# Designing a minibinder for localization factor PodJL

The target is localization factor PodJL from Grimontia marina, possibly a single domain of it.

Target sequence: MRLLGRIYEEGLGVDKNYAIAFYYYLNAAEQGISEAQVAVALLYKQGLGVAQDYIYTIYWLEKSVDNGNTIGKYNLALLYRYGEGVDQNLTFSFDLFSEAAASGDVNSTYELAVMYESGLNN

Starting binder sequence: NNPNEKLPVKSAIIVLAEFIEELASELDKKFGEGITSEILLEAYFMGVKEIRKAGDNLTKTDLRKMAARVLKEVIQ

Modelled complex:
């Protein structure tokens, strides 16, 4: 269901439809597909196809992190870095960025460098 | 459901995507191989191009064969 979610999310050969994308991504996320868990979380974060809800955003990102998803770690780290829907926690954010960077996520490597330059490196 | 019924292009595109995802899931289960989203999307675009060229003339049987072929081509 992650292909169908993506084609409706981006309007690839079909008309874009976030509600349909959410339906397909949610089915895949419930089956444990970590890429879909990240996709569902981001739809909740942005209120696309579903009402914005940071509680469900964090829930699905945590599921993706439990499944080892590097993009999930990066996105969860961003929430804690900036206190979006959660109280800011720079130590936890730094740890998540570090794990994602160790797995090759260049965006997390960049965020760590920014934190070091700003003196936010717990 | 009649597998020999000719489908409109919009329906055929959705059916193709369903067959691609079904086959990729079966391959992942059977061989433990992770079919990436990039592989799925590339196979999807190859099939959509063929569907648009064929028009409203493809059946579910045609689309199942197409899904298998395009996925194999991308994996190789």

None of these binders has been made or tested, so every structure and binding effect here is a prediction.

## Around the target's first helix

For the binder variant E18A/Y44H, which way does predicted binding move? Downward, so the starting binder remains the best design so far. There, E18 on binder helix 1 rests against target L4, while Y44 on helix 2 covers target L3, I7 and L12 and hydrogen-bonds to the L12 backbone. The variant cannot be placed with confidence. Both new side chains offer less nonpolar surface, and either could be responsible.

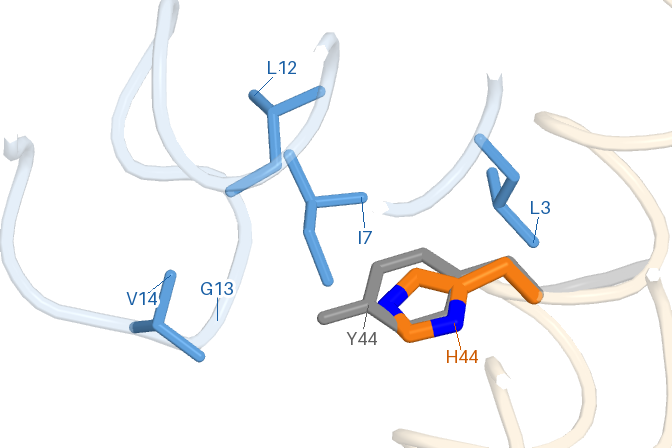
Y44H near target L3, I7 and L12, with the variant laid onto the earlier pose and the old side chain gray, the new one orange and target residues blue. In every panel, a dashed line is a polar contact in that particular model; the discussion ignores those that don't recur across predictions.

What does E21A do to predicted affinity? It reduces it. E21, on binder helix 1, hydrogen-bonds to the target backbone from M1 through L4 and lies against M1, R2 and L3. Alanine's side chain cannot form those bonds, and no reliable binding arrangement emerges, which suggests that they anchor the binder.

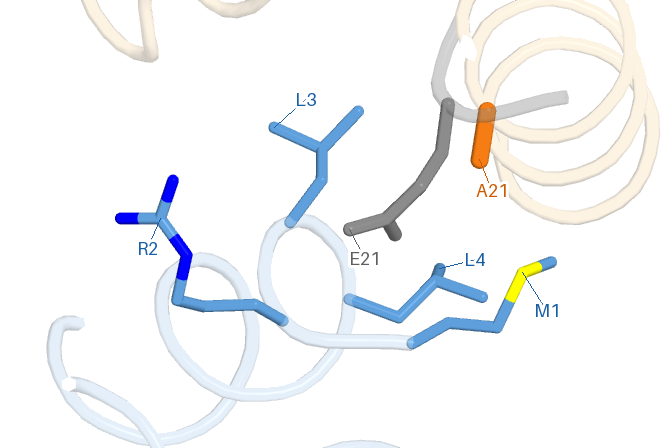
E21A beside target M1, R2, L3 and L4.

Is A17F/L41F likely to strengthen binding? No, it is predicted to weaken it. A17 on binder helix 1 touches target L4, and L41 on helix 2 sits against target L3 and R6. With phenylalanine at both positions, the binder's placement is uncertain. One or both rings may be too bulky for these contacts.

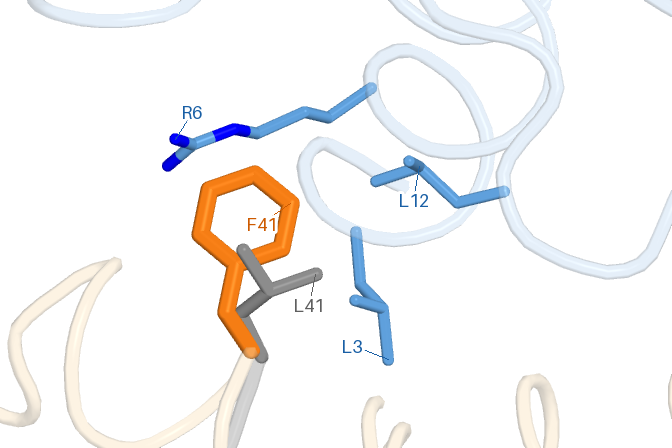
L41F near target L3, R6 and L12, with the variant laid onto the earlier pose.

What is the verdict on E21D? It is strongly beneficial to predicted binding and becomes the best design so far. Binder D21 keeps the hydrogen bonds to the backbone of target R2, L3 and L4, though not M1. Binder A17 now reaches target L3, and binder D28 forms a salt bridge with target R2 and touches I33.

The first turn of a helix exposes backbone NH groups that suit a carboxylate, and the target's first helix begins here. Aspartate, one carbon shorter than glutamate, probably caps that turn while letting the binder sit closer.

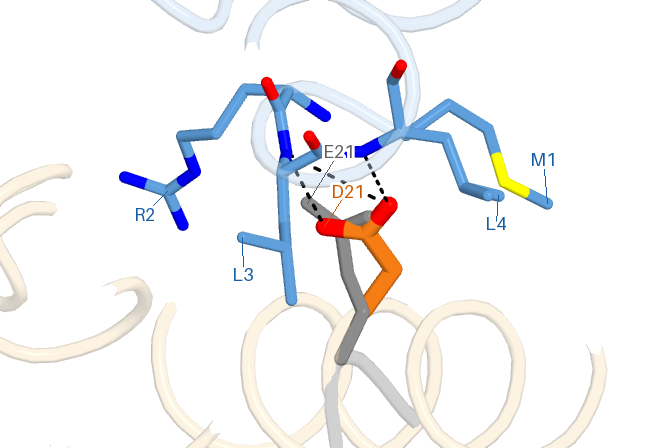
E21D beside target M1, R2, L3 and L4.

With I20Q/D21N, in which direction does predicted binding change? Sharply downward. On binder helix 1, Q20 still touches target L3, as I20 does, but N21 hydrogen-bonds to the backbone of M1 instead of R2, L3 and L4. Binder A17 also loses target L3, and binder S37 loses hydrogen bonds to target R6 and E35. A neutral amide is plausibly a poorer helix cap, although the polar glutamine beside a leucine may share the blame.

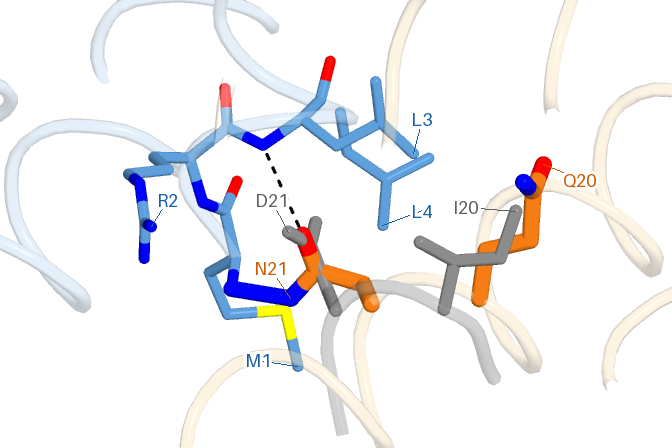
D21N and I20Q beside target M1, R2, L3 and L4.

How does I13A/Y44F affect predicted affinity? It reduces it greatly. I13 on binder helix 1 only grazes target G13, and alanine has no lasting contact. Binder F44 still covers target L3 and I7 but, lacking tyrosine's hydroxyl, loses the backbone hydrogen bond to L12 along with the packing there. That loss seems the likelier cause, though the trial does not isolate it.

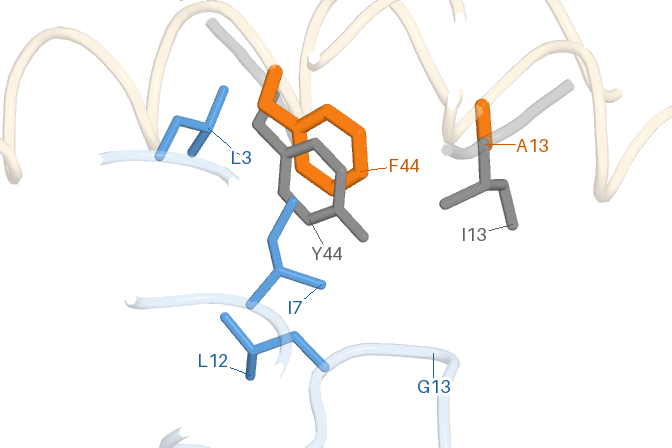
Y44F and I13A near target L3, I7, L12 and G13.

Is E18D likely to tighten binding? No, the prediction is weaker binding. Binder D18 rests against target L4 just as glutamate does. Elsewhere, binder D21 loses its hydrogen bond to the target R2 backbone, and binder D28 and E33 lose contact with target I33. The contact at position 18 itself does not explain the decline.

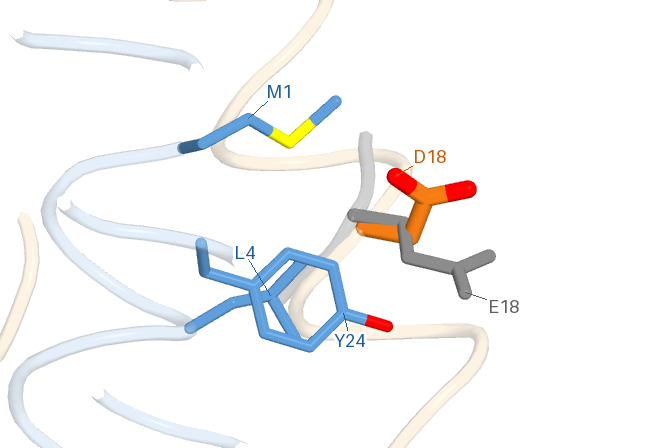
E18D near target M1, L4 and Y24.

## The binder's loop and second helix

What is the verdict on I35L/R64K? It is predicted to be beneficial, and both substitutions join the best design so far. Position 35, in the binder loop between helices 1 and 2, hydrogen-bonds to target R2 through its backbone both before and after. Position 64, on helix 3, has no stable contact with the target in either form.

Binder D21 gains a hydrogen bond to the target M1 backbone and contact with L4. The effect may therefore be indirect, and neither substitution can be credited alone.

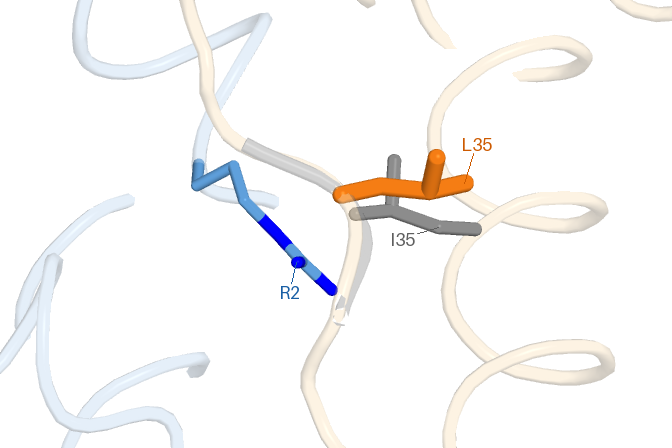
I35L beside target R2.

For I20F/S37Y, which way does predicted binding go? Steeply downward. Binder F20 hardly reaches target L3, which isoleucine rests against. On binder helix 2, S37 hydrogen-bonds to target R6 and E35, whereas Y37 keeps the bond to R6, loses E35 and leans on R2 and L3.

The binder shifts. Its E33 gains a salt bridge with target R2, but its A17 leaves target L3 and L4, and its E18 leaves L4. The added bulk probably pushes helix 1 out of place.

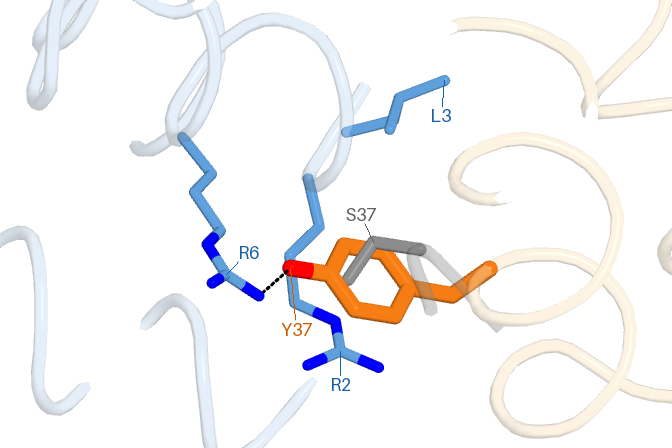
S37Y near target R2, L3 and R6, with the old binder laid onto the new pose.

What does E38K/L41E do to predicted affinity? It lowers it substantially. On binder helix 2, E38 forms a salt bridge with target R6, despite lying near the like-charged target E35, while K38 has no persistent contact. Binder E41 forms its own bridge to R6 but gives up leucine's packing on target L3 and L12, and binder S37 loses its hydrogen bond to R6. Moving the bridge apparently does not make up for these losses.

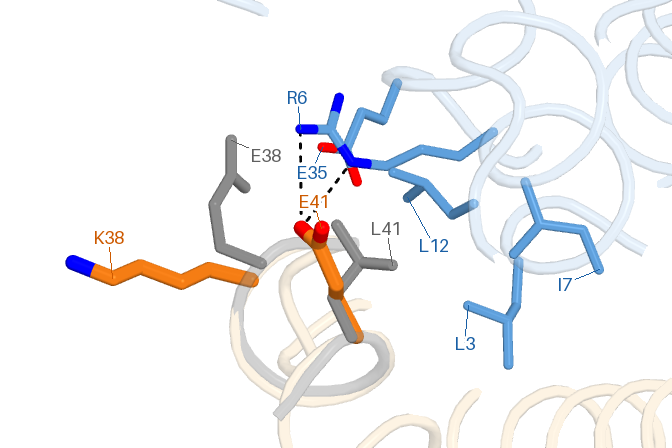
L41E and E38K near target L3, R6, L12 and E35.

Is R52K likely to strengthen binding? No, it is predicted to be about neutral and is not kept. R52 on binder helix 2 just brushes target G13, and lysine makes no regular contact. The charge is conserved at the edge of the interface, so little seems to be at stake.

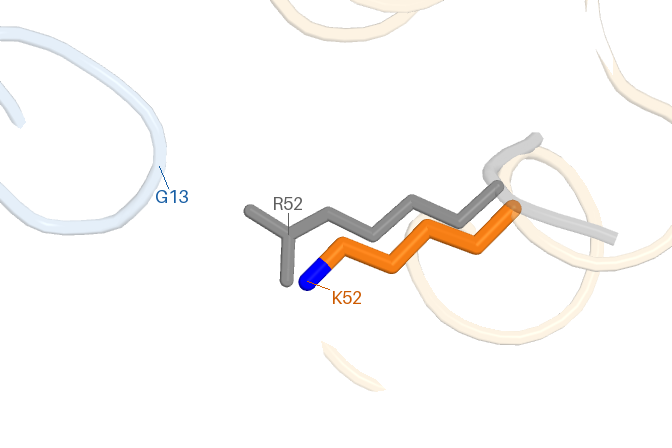
R52K near target G13.

## The binder's first helix

What is the verdict on I20T? It is detrimental to predicted binding. Binder T20 still touches target L3, so no lost contact accounts for the result. Threonine is smaller and more polar than isoleucine and probably covers that leucine less well.

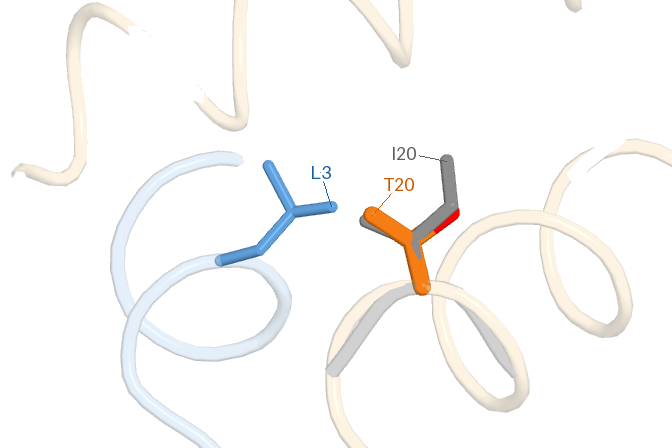
I20T beside target L3.

In which direction does A17I move predicted binding? Far downward. Binder A17 fits against target L3 and L4, and with isoleucine there the complex has no dependable model. The space seems to hold a methyl group and little more, which also fits the earlier result with A17F/L41F.

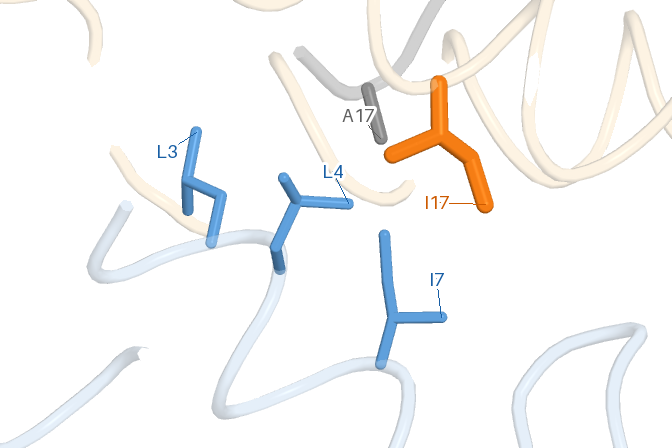
A17I near target L3, L4 and I7.

What does D21V do to predicted affinity? It cuts it sharply. Binder D21 hydrogen-bonds to the target backbone from M1 through L4, which valine's nonpolar side chain cannot do, and the variant has no trustworthy placement. As with alanine, the likely problem is an uncapped end on the target's helix.

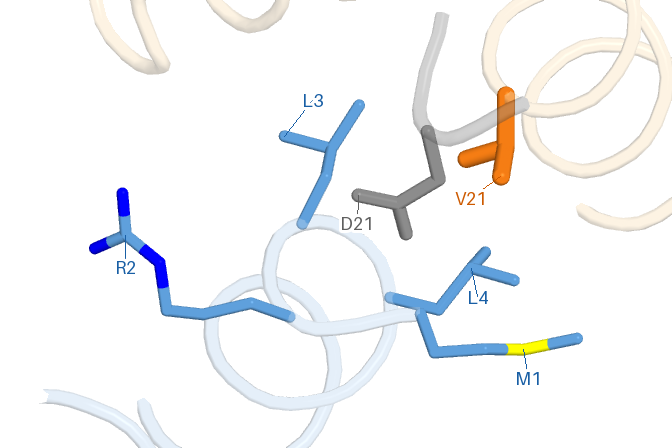
D21V beside target M1, R2, L3 and L4.

Is D28Q likely to improve binding? No, it is expected to weaken it greatly. Binder D28 forms a salt bridge with target R2, whereas neutral glutamine keeps no consistent contact. Binder E33, in the nearby loop, also loses its contacts with target I33 and S34. The charge pair may help hold this whole end of the binder in place.

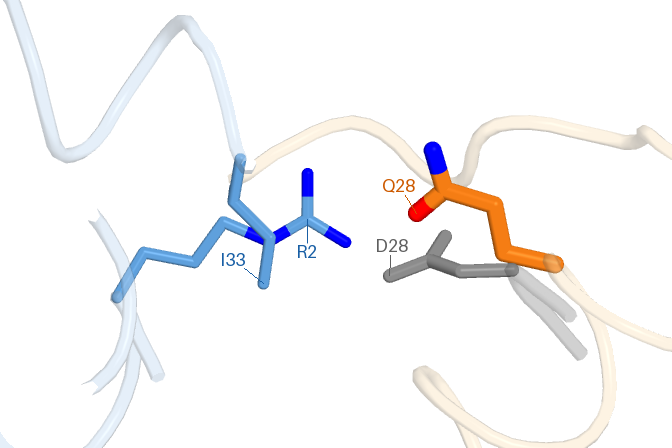
D28Q near target R2 and I33.

## The target's 33–35 stretch and its N-terminus

What is the verdict on G34E? It benefits predicted binding and is carried into the best design so far. G34 in the binder loop has no lasting target contact. Glutamate lies against target I33 and S34 and hydrogen-bonds to the S34 side chain and the backbone of S34 and E35.

Target S34 and E35 begin another helix, so this looks like a second carboxylate cap. It seems to outweigh the nearby negative charge of target E35 and some lost contacts: binder E33 with target I33 and the S34 backbone, and binder D21 with target L4.

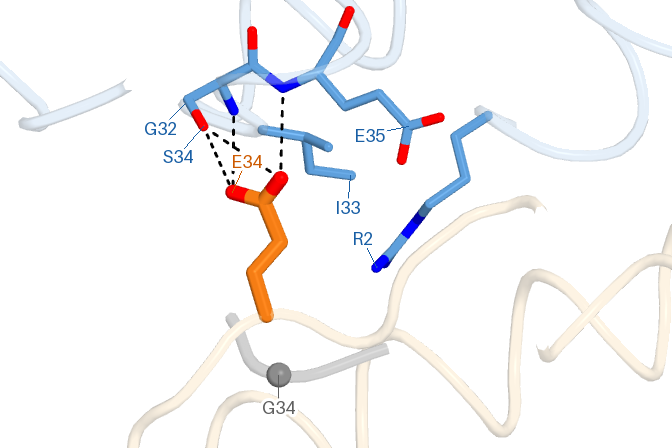
G34E near target R2, I33, S34 and E35.

For D21E/E34K, which way does predicted binding shift? Strongly downward. Binder E21 still bonds to the backbone of target R2, L3 and L4 but loses the bond to M1, and binder A17 loses target L3. Binder K34 keeps none of glutamate's contacts, although binder E33 returns to target I33 and S34, and binder D28 to I33. The variant replaces both residues that earlier brought gains on their own, so both substitutions probably contribute.

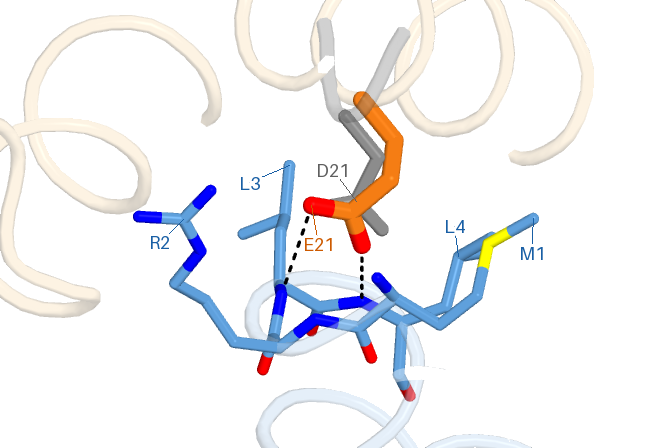
D21E beside target M1, R2, L3 and L4.

What does E18D do to predicted affinity in the present design? It leaves it about the same, and the substitution is not kept. Either acidic residue at binder position 18 rests against target L4. The same substitution fared worse earlier, so its cost appears to depend on the rest of the binder.

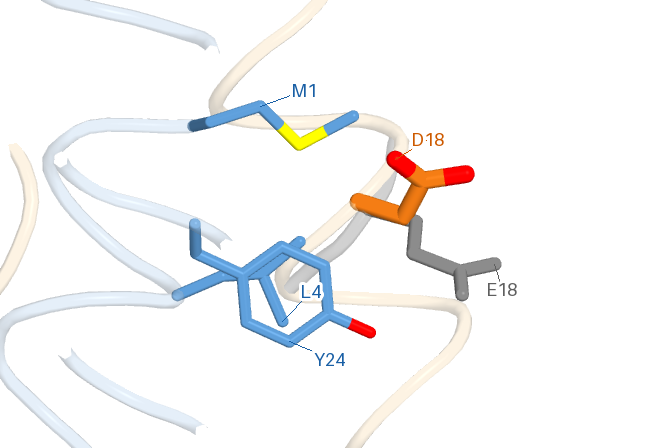
E18D near target M1, L4 and Y24.

## What the target wants from a binder

The best design overall carries E21D/G34E/I35L/R64K. Its interface is modelled with confidence, and it is predicted to bind far better than the starting binder.

Final binder sequence: NNPNEKLPVKSAIIVLAEFIDELASELDKKFGEELTSEILLEAYFMGVKEIRKAGDNLTKTDLKKMAARVLKEVIQ

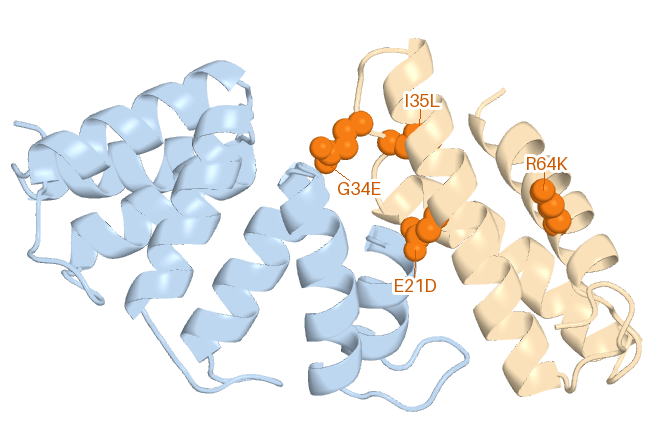
The whole final complex, with the target pale blue, the binder pale orange and the side chains that differ from the start as orange spheres.

The predictions favor carboxylates at the starts of two target helices. Aspartate at binder position 21 meets the backbone of target M1 through L4 and does much better than glutamate, while nonpolar side chains fare poorly. Glutamate at binder position 34 meets target S34 and E35. The predictions also favor an acidic D28 facing target R2.

Around target L3 and L4, they favor a small alanine at binder position 17 and a nonpolar isoleucine at 20. On binder helix 2, S37 and E38 engage target R6, while L40, L41, Y44 and F45 together cover target L3, I7 and L12, with Y44 also bonding to the L12 backbone. Support for these helix 2 side chains is less direct, because L40 and F45 are never varied and the others change only alongside a second substitution.

The predictions argue against bulk at binder position 17, a polar residue at 20, and removing the negative charge at 21 or 28. More tentatively, they disfavor a large ring at 37, lysine at 34 or 38, a charge at 41, and losing the hydroxyl at 44.